The starting design is a 120-residue nanobody, modelled against translation initiation factor IF-1 from Candidatus Carsonella. It sits side-on, with CDR2 and the neighboring framework lying across the target's strands and loops.

The target sequence: MKNNNTFEMEGIVINTMPNATFKIKLENGILINAFISGKIRKNFIKIMIGDKVKILMSDYDLTKGKIIHRI

The starting nanobody: QLQLVESGGGLVQPGGSLRLSCEASGFTVSSSLMAWYRQAPGKQRELVAFIGRGGSAKYADSVKGRFTISRDNAKNTVYLQMNSLRPEDTAIYYCAKASVSSSRGAFAYWGKGTPVTVSS

Predicted structure:
Amino acid sequence: MKNNNTFEMEGIVINTMPNATFKIKLENGILINAFISGKIRKNFIKIMIGDKVKILMSDYDLTKGKIIHRI
Amino acid sequence: QLQLVESGGGLVQPGGSLRLSCEASGFTVSSSLMAWYRQAPGKQRELVAFIGRGGSAKYADSVKGRFTISRDNAKNTVYLQMNSLRPEDTAIYYCAKASVSSSRGAFAYWGKGTPVTVSS
């Protein structure tokens, strides 16, 4: 059974990684890795260090997120 | 009816330890994203730690390596073990549960808080 509920957080891109993956600093220095959403990719939105982003996270696995919007 | 009751706060000297407890009712802690927040006088409430349903935990930089979030599913309780306490850890500590439907902020259900004072 698919058991993923999601929630949104905001963060700042602090580093880039291979395969369109980024290290994000959430509030109070919490670090996660996030990949870009298909919508970001299809709209050719370039995510850069220093960008403020909205992240969709699973309430199951807090180590990863999906960048869904550049703020 | 959802309730979160924090306990274990108090006065402690710098370098000391405290264990905070958050007893939950009306839901199962292992089925929810749970967190500890704190609010110092004159400051905004800040996320200290959270624990996902799968057991992964994340911590604010200021507490990493000193604080540990955990849970005991049999007691339906979430813990915050706080070691090497500093005066800047002085705050009211709140337990929080995420709402799965929230589009703003992860956490919709809160306890009344337990005060922690770190002072000589």
């Amino acid at each position: 059974m698919k058991n993923n509920n999601t929630f949104e957080m905001e963060g700042i891109v602090i580093n880039t990684m291979p395969n369109a993956t980024f290290k994000i600093k959430l509030e109070n220095g919490i670090l996660i890795n996030a990949f870009i959403s298909g919508k970001i990719r299809k709209n050719f939105i370039k995510i850069m260090i220093g960008d403020k982003v909205k992240i969709l996270m699973s309430d199951y696995d807090l180590t990863k997120g999906k960048i869904i919007h550049r703020i | 009816q959802l309730q979160l009751v924090e306990s274990g706060g108090g006065l402690v000297q710098p370098g000391g330890s405290l264990r905070l407890s958050c007893e939950a009712s009306g839901f199962t802690v292992s089925s929810s994203l749970m967190a500890w927040y704190r609010q110092a006088p004159g400051k905004q409430r800040e996320l200290v730690a959270f624990i996902g349903r799968g057991g992964s935990a994340k911590y604010a930089d200021s507490v990493k390596g000193r604080f540990t979030i955990s849970r005991d599913n049999a007691k339906n309780t979430v813990y915050l073990q706080m070691n090497s306490l500093r005066p800047e850890d002085t705050a009211i500590y709140y337990c929080a549960k995420a709402s799965v439907s929230s589009s703003r902020g992860a956490f919709a259900y809160w306890g009344k808080g337990t005060p922690v004072t770190v002072s000589s």

Numbering runs sequentially along each chain, without an antibody scheme. The binder's Leu33, Leu47 and Phe50 cover a hydrophobic patch made of target Phe7, Met9, Ile30 and Leu62, with hydrogen bonds and a salt bridge around it. Nothing here is measured in a lab: the structures are predicted, and each effect is judged by how the model rates the interface.

What happens on changing arginine 53 to serine? This CDR2 arginine lies against target Asp59 and Tyr60, forming a salt bridge and a backbone hydrogen bond with the aspartate. The design ranks lower than the start, which remains the reference, meaning the best design so far. Its pose is uncertain, but losing the charge pair is a likely cost.

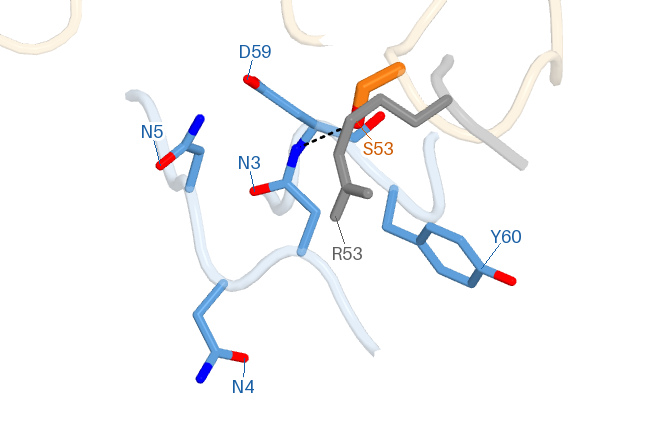
Arginine 53 to serine near target Asp59 and Tyr60, with the old side chain gray, the new one orange and target residues blue. Throughout, dashed lines are the polar contacts of just the one model drawn; the text counts only contacts that most of the models share.

What about glycine 52 to methionine, lysine 58 to tyrosine and alanine 106 to isoleucine together? Gly52 grazes the target's Asp59 loop, and Ala106 meets target Phe7. Lys58 rests on target Ile30, Leu62 and Thr63 and hydrogen-bonds to the Leu31 backbone. Predicted affinity falls sharply. No reliable pose emerges, and the three effects cannot be separated.

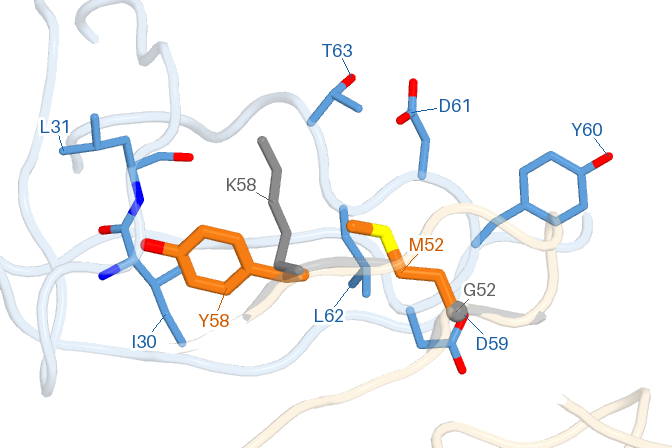
Lysine 58 to tyrosine and glycine 52 to methionine, overlaid on the reference pose near target Ile30 and Leu62.

Does valine 100 to arginine matter? This CDR3 valine only brushes target Thr6. The ranking is essentially unchanged, and the valine stays. The arginine reaches target Asn4, a contact that apparently adds little.

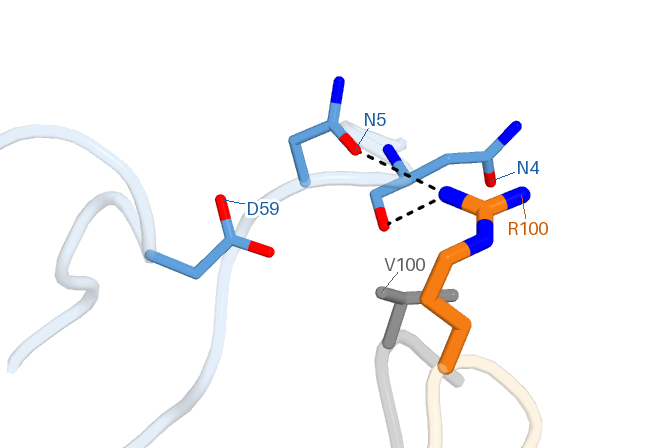
Valine 100 to arginine beside target Asn4, Asn5 and Asp59.

How does phenylalanine 50 to tyrosine fare? The ring nestles among target Phe7, Met9, Ile30 and Leu62. The modelled interface deteriorates badly. The new placement is unclear, but a hydroxyl in such oily surroundings would probably shed water without gaining a partner.

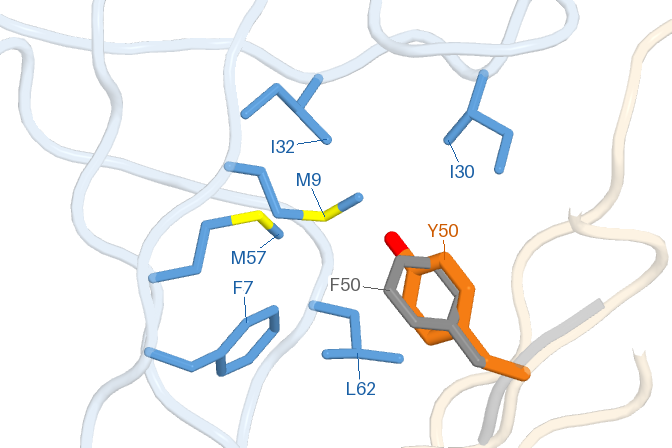
Phenylalanine 50 to tyrosine, overlaid on the reference pose among target Phe7, Met9, Ile30 and Leu62.

What if phenylalanine 50 to tyrosine comes with arginine 53 to lysine and serine 56 to asparagine? Besides the hydrophobic patch and salt bridge, this involves Ser56's hydrogen bond to the target Leu62 backbone. The combination is computed to be strongly unfavorable. There is no dependable structure, though the tyrosine alone could account for the drop.

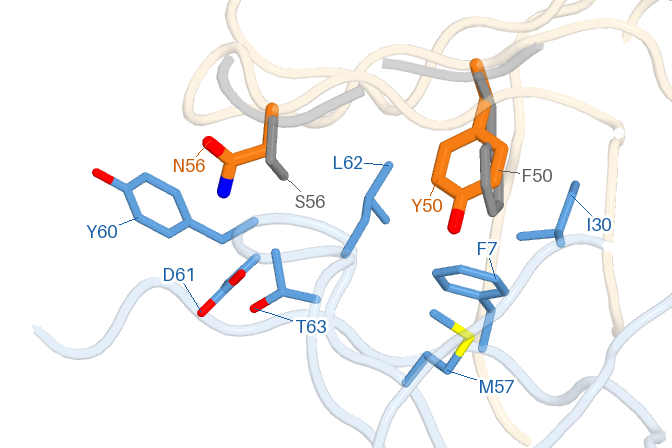
Phenylalanine 50 to tyrosine and serine 56 to asparagine, overlaid on the reference pose near target Phe7 and Leu62.

How about leucine 33 to tyrosine, glycine 52 to serine and lysine 58 to phenylalanine? Leu33, in CDR1, contacts target Phe7, Asp59 and Leu62, while Gly52 skims the Asp59 loop and Lys58 bonds to target Leu31. This design ranks far lower and cannot be placed reliably. Phenylalanine cannot make lysine's side-chain hydrogen bond, one of several possible causes.

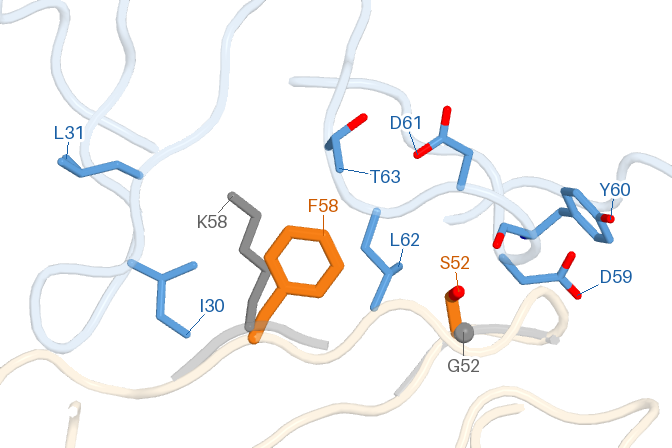
Lysine 58 to phenylalanine and glycine 52 to serine, overlaid on the reference pose near target Leu31 and Asp59.

What does glycine 54 to valine do? The glycine shares a backbone hydrogen bond with target Tyr60. Predicted affinity falls steeply, leaving the pose unresolved. Glycine allows backbone angles that branched residues resist, and this turn may need them.

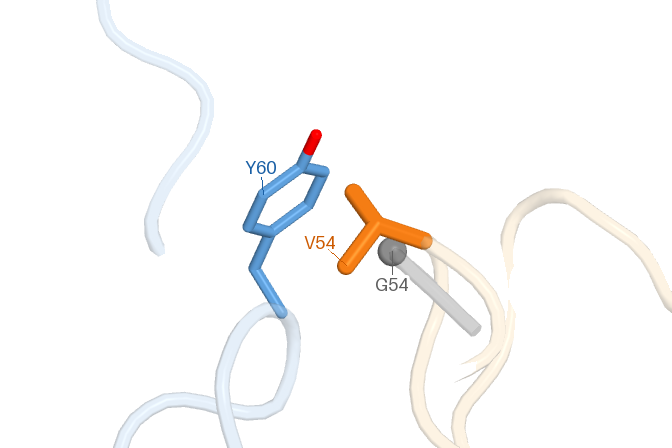
Glycine 54 to valine, overlaid on the reference pose beside target Tyr60.

Where do leucine 33 to glutamate, arginine 53 to asparagine and lysine 58 to aspartate lead? Leu33 and Arg53 both touch target Asp59, and Lys58 lies across target Ile30 and Leu62. The modelled interface deteriorates severely. No trustworthy pose shows why, but the shift toward negative charge plausibly repels the target's acidic loop.

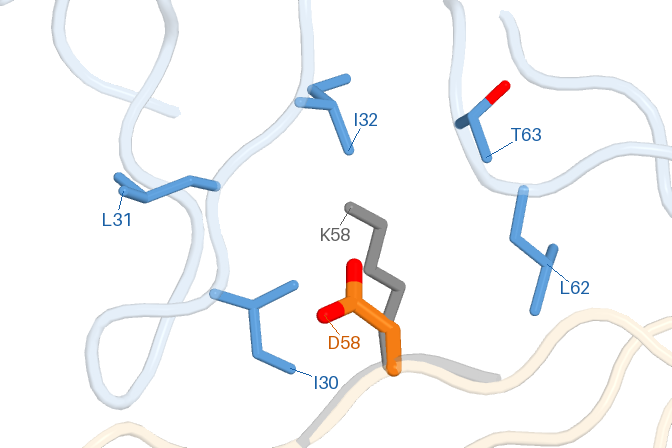
Lysine 58 to aspartate, overlaid on the reference pose near target Ile30, Leu31 and Leu62.

Does isoleucine 51 to valine make a difference? The isoleucine has only glancing contact with target Leu62. Predicted affinity holds about level, and the reference stands. Valine makes the same faint contact, so the missing carbon seems unimportant.

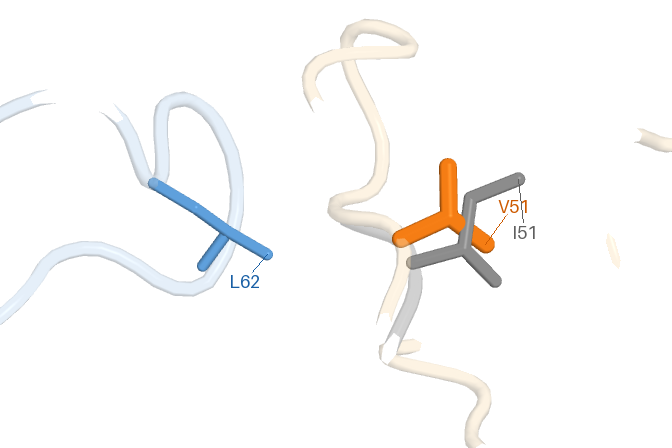
Isoleucine 51 to valine beside target Leu62.

And glycine 54 to threonine? This again alters the residue whose backbone pairs with target Tyr60. The replacement is computed to be highly unfavorable. Its contacts are uncertain, but threonine branches like valine, suggesting a problem of shape that polarity does not fix.

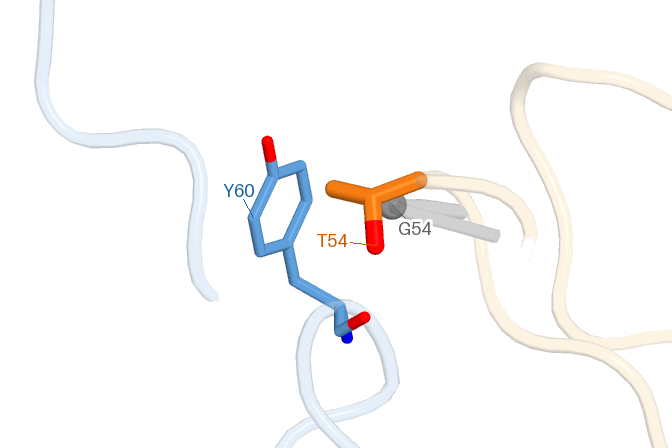
Glycine 54 to threonine, overlaid on the reference pose beside target Tyr60.

What comes of alanine 106 to serine? The alanine's methyl group leans on target Phe7. The design ranks about the same and is not carried forward. Serine keeps no consistent contact with the target, implying that the methyl contributes little.

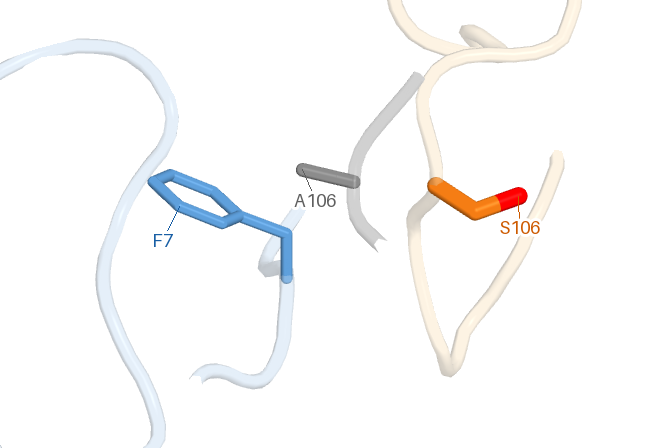
Alanine 106 to serine beside target Phe7.

What about leucine 33 to tryptophan, glycine 52 to phenylalanine and serine 103 to lysine? Leu33 and Gly52 both face target Asp59 and Leu62, while Ser103 just reaches target Glu8. Predicted affinity falls a long way, with no convincing pose. Two large rings might crowd the same loop, although neither is tested alone.

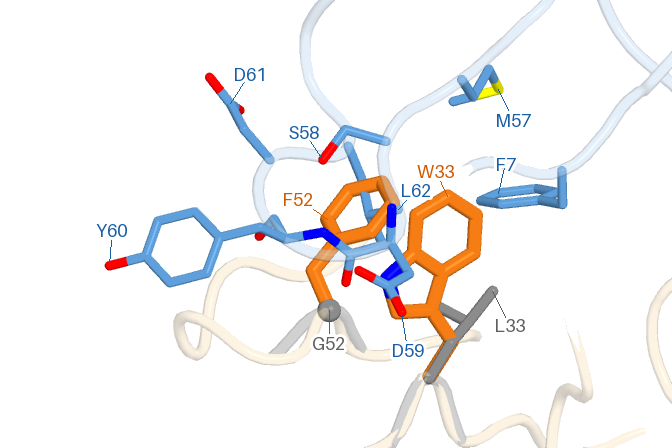
Leucine 33 to tryptophan and glycine 52 to phenylalanine, overlaid on the reference pose near target Phe7, Asp59 and Leu62.

How do leucine 33 to phenylalanine, glycine 54 to aspartate and alanine 106 to glycine combine? Leu33 and Ala106 touch target Phe7, and Gly54 bonds to target Tyr60. The design ranks much lower, its placement unsettled. That fits the earlier sensitivity at Gly54 without singling it out.

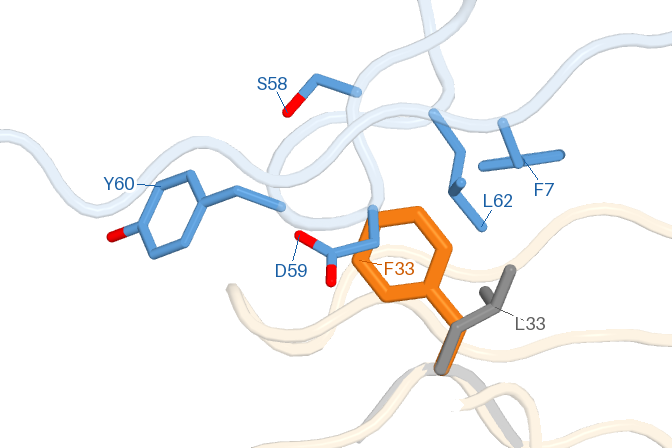
Leucine 33 to phenylalanine, overlaid on the reference pose near target Phe7, Asp59 and Tyr60.

What is the effect of arginine 53 to histidine? The arginine pairs with target Asp59 and lies along Tyr60. The modelled interface deteriorates greatly. The geometry is in doubt, but histidine, shorter and mostly neutral, probably cannot sustain the salt bridge.

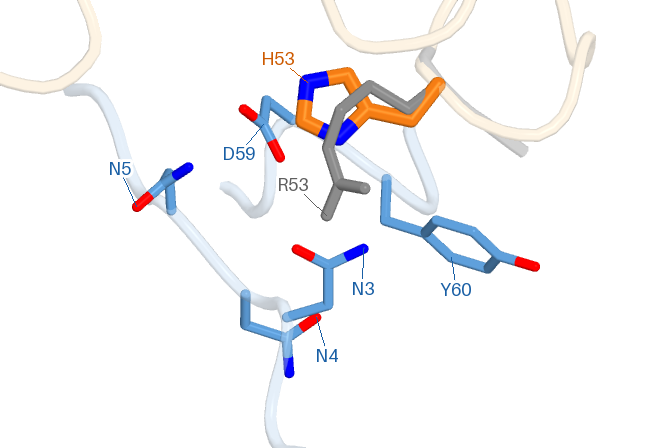
Arginine 53 to histidine, overlaid on the reference pose near target Asp59 and Tyr60.

How does serine 56 to phenylalanine compare? The serine hydrogen-bonds to the backbone of target Leu62. This replacement is computed to be very unfavorable, and its pose is unreliable. The ring removes the hydroxyl and may also be too bulky.

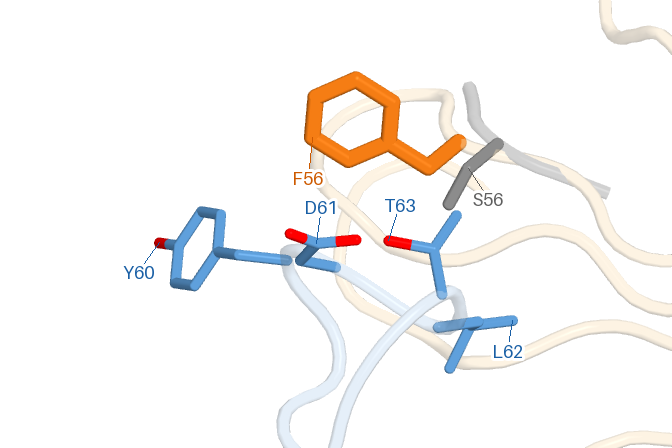
Serine 56 to phenylalanine near target Leu62 and Thr63.

What follows from leucine 33 to phenylalanine, serine 56 to threonine and tyrosine 59 to arginine? Leu33 sits on the hydrophobic patch, Ser56 bonds to target Leu62, and binder Tyr59 grazes target Ile30. Predicted affinity falls heavily. Without a credible pose, the contacts cannot say which replacement is responsible.

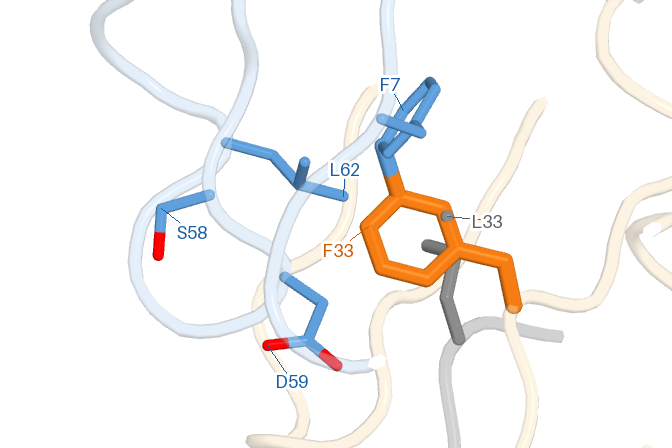
Leucine 33 to phenylalanine near target Phe7, Asp59 and Leu62.

What does alanine 98 to arginine do? This CDR3 alanine has no lasting contact with the target. The design ranks higher and becomes the reference. Arg98 lies against target Phe7, hydrogen-bonds to the Thr6 backbone and forms a salt bridge with Asp59. Its length and positive tip likely let it engage partners beyond alanine's reach.

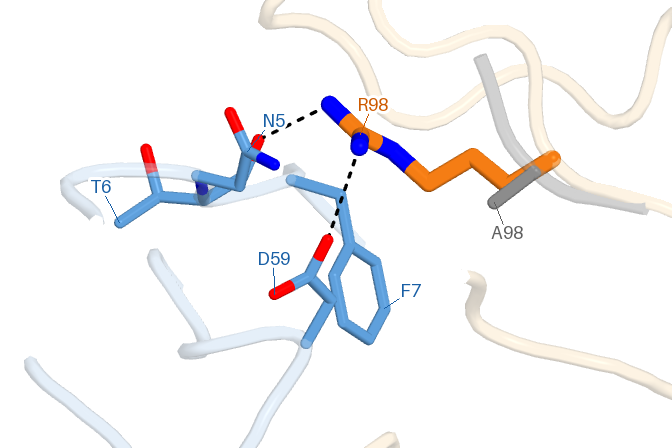
Alanine 98 to arginine near target Thr6, Phe7 and Asp59.

With Arg98 kept, what about serine 32 to glycine, serine 56 to threonine and glycine 105 to leucine? Ser32 makes no regular contact, Ser56 bonds to target Leu62, and Gly105 lightly meets target Phe7 and Glu8. The modelled interface improves greatly, and all three are kept.

Gly32 still has no regular partner. Thr56 preserves the hydrogen bond and adds contact with target Thr63, while Leu105 covers target Phe7 and Met9 and pairs its backbone with Glu8. Some packing is lost: binder Leu33 with target Leu62, binder Phe50 with target Met9, and binder Ala60 with target Asn28. The new contacts plausibly outweigh these, though no single replacement can take the credit.

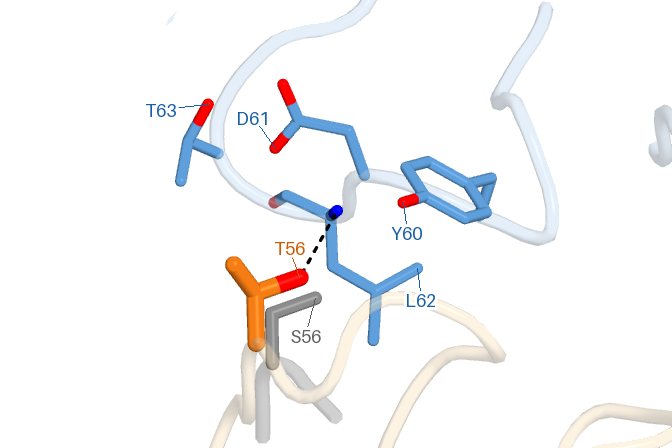
Serine 56 to threonine near target Leu62 and Thr63.

This design, carrying Gly32, Thr56, Arg98 and Leu105, is the best of the series. It ranks far higher than the start, and its interface is predicted with moderate confidence.

Its sequence: QLQLVESGGGLVQPGGSLRLSCEASGFTVSSGLMAWYRQAPGKQRELVAFIGRGGTAKYADSVKGRFTISRDNAKNTVYLQMNSLRPEDTAIYYCAKRSVSSSRLAFAYWGKGTPVTVSS

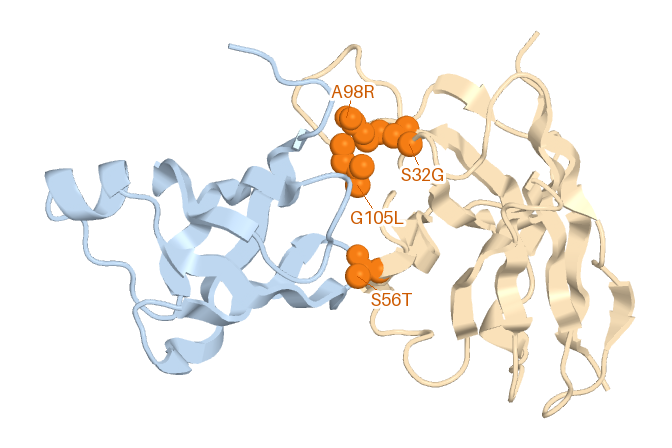
The final complex, with the target pale blue, the binder pale orange and side chains that differ from the start as orange spheres.

Against this target, the predictions favor a hydrophobic center on the binder, with Phe50 over target Ile30 and Leu62, and Leu33 against target Phe7. They favor arginines at binder positions 53 and 98 to meet target Asp59, glycine at 54, and a small hydroxyl-bearing residue at 56. The binder's Lys58, bonding to the target Leu31 backbone, and Leu105, covering target Phe7 and Met9, also belong to the preferred interface, though like Leu33 they are varied only in combinations.

Positions 51, 100 and 106 tolerate the single replacements tried, without predicted gain. The predictions argue against a hydroxyl on the ring at 50, losing the arginine at 53, branching at 54 and an aromatic at 56. More tentatively, they also disfavor rings at 33 or 58, enlarging Gly52, and negative charge facing the target's Asp59 loop.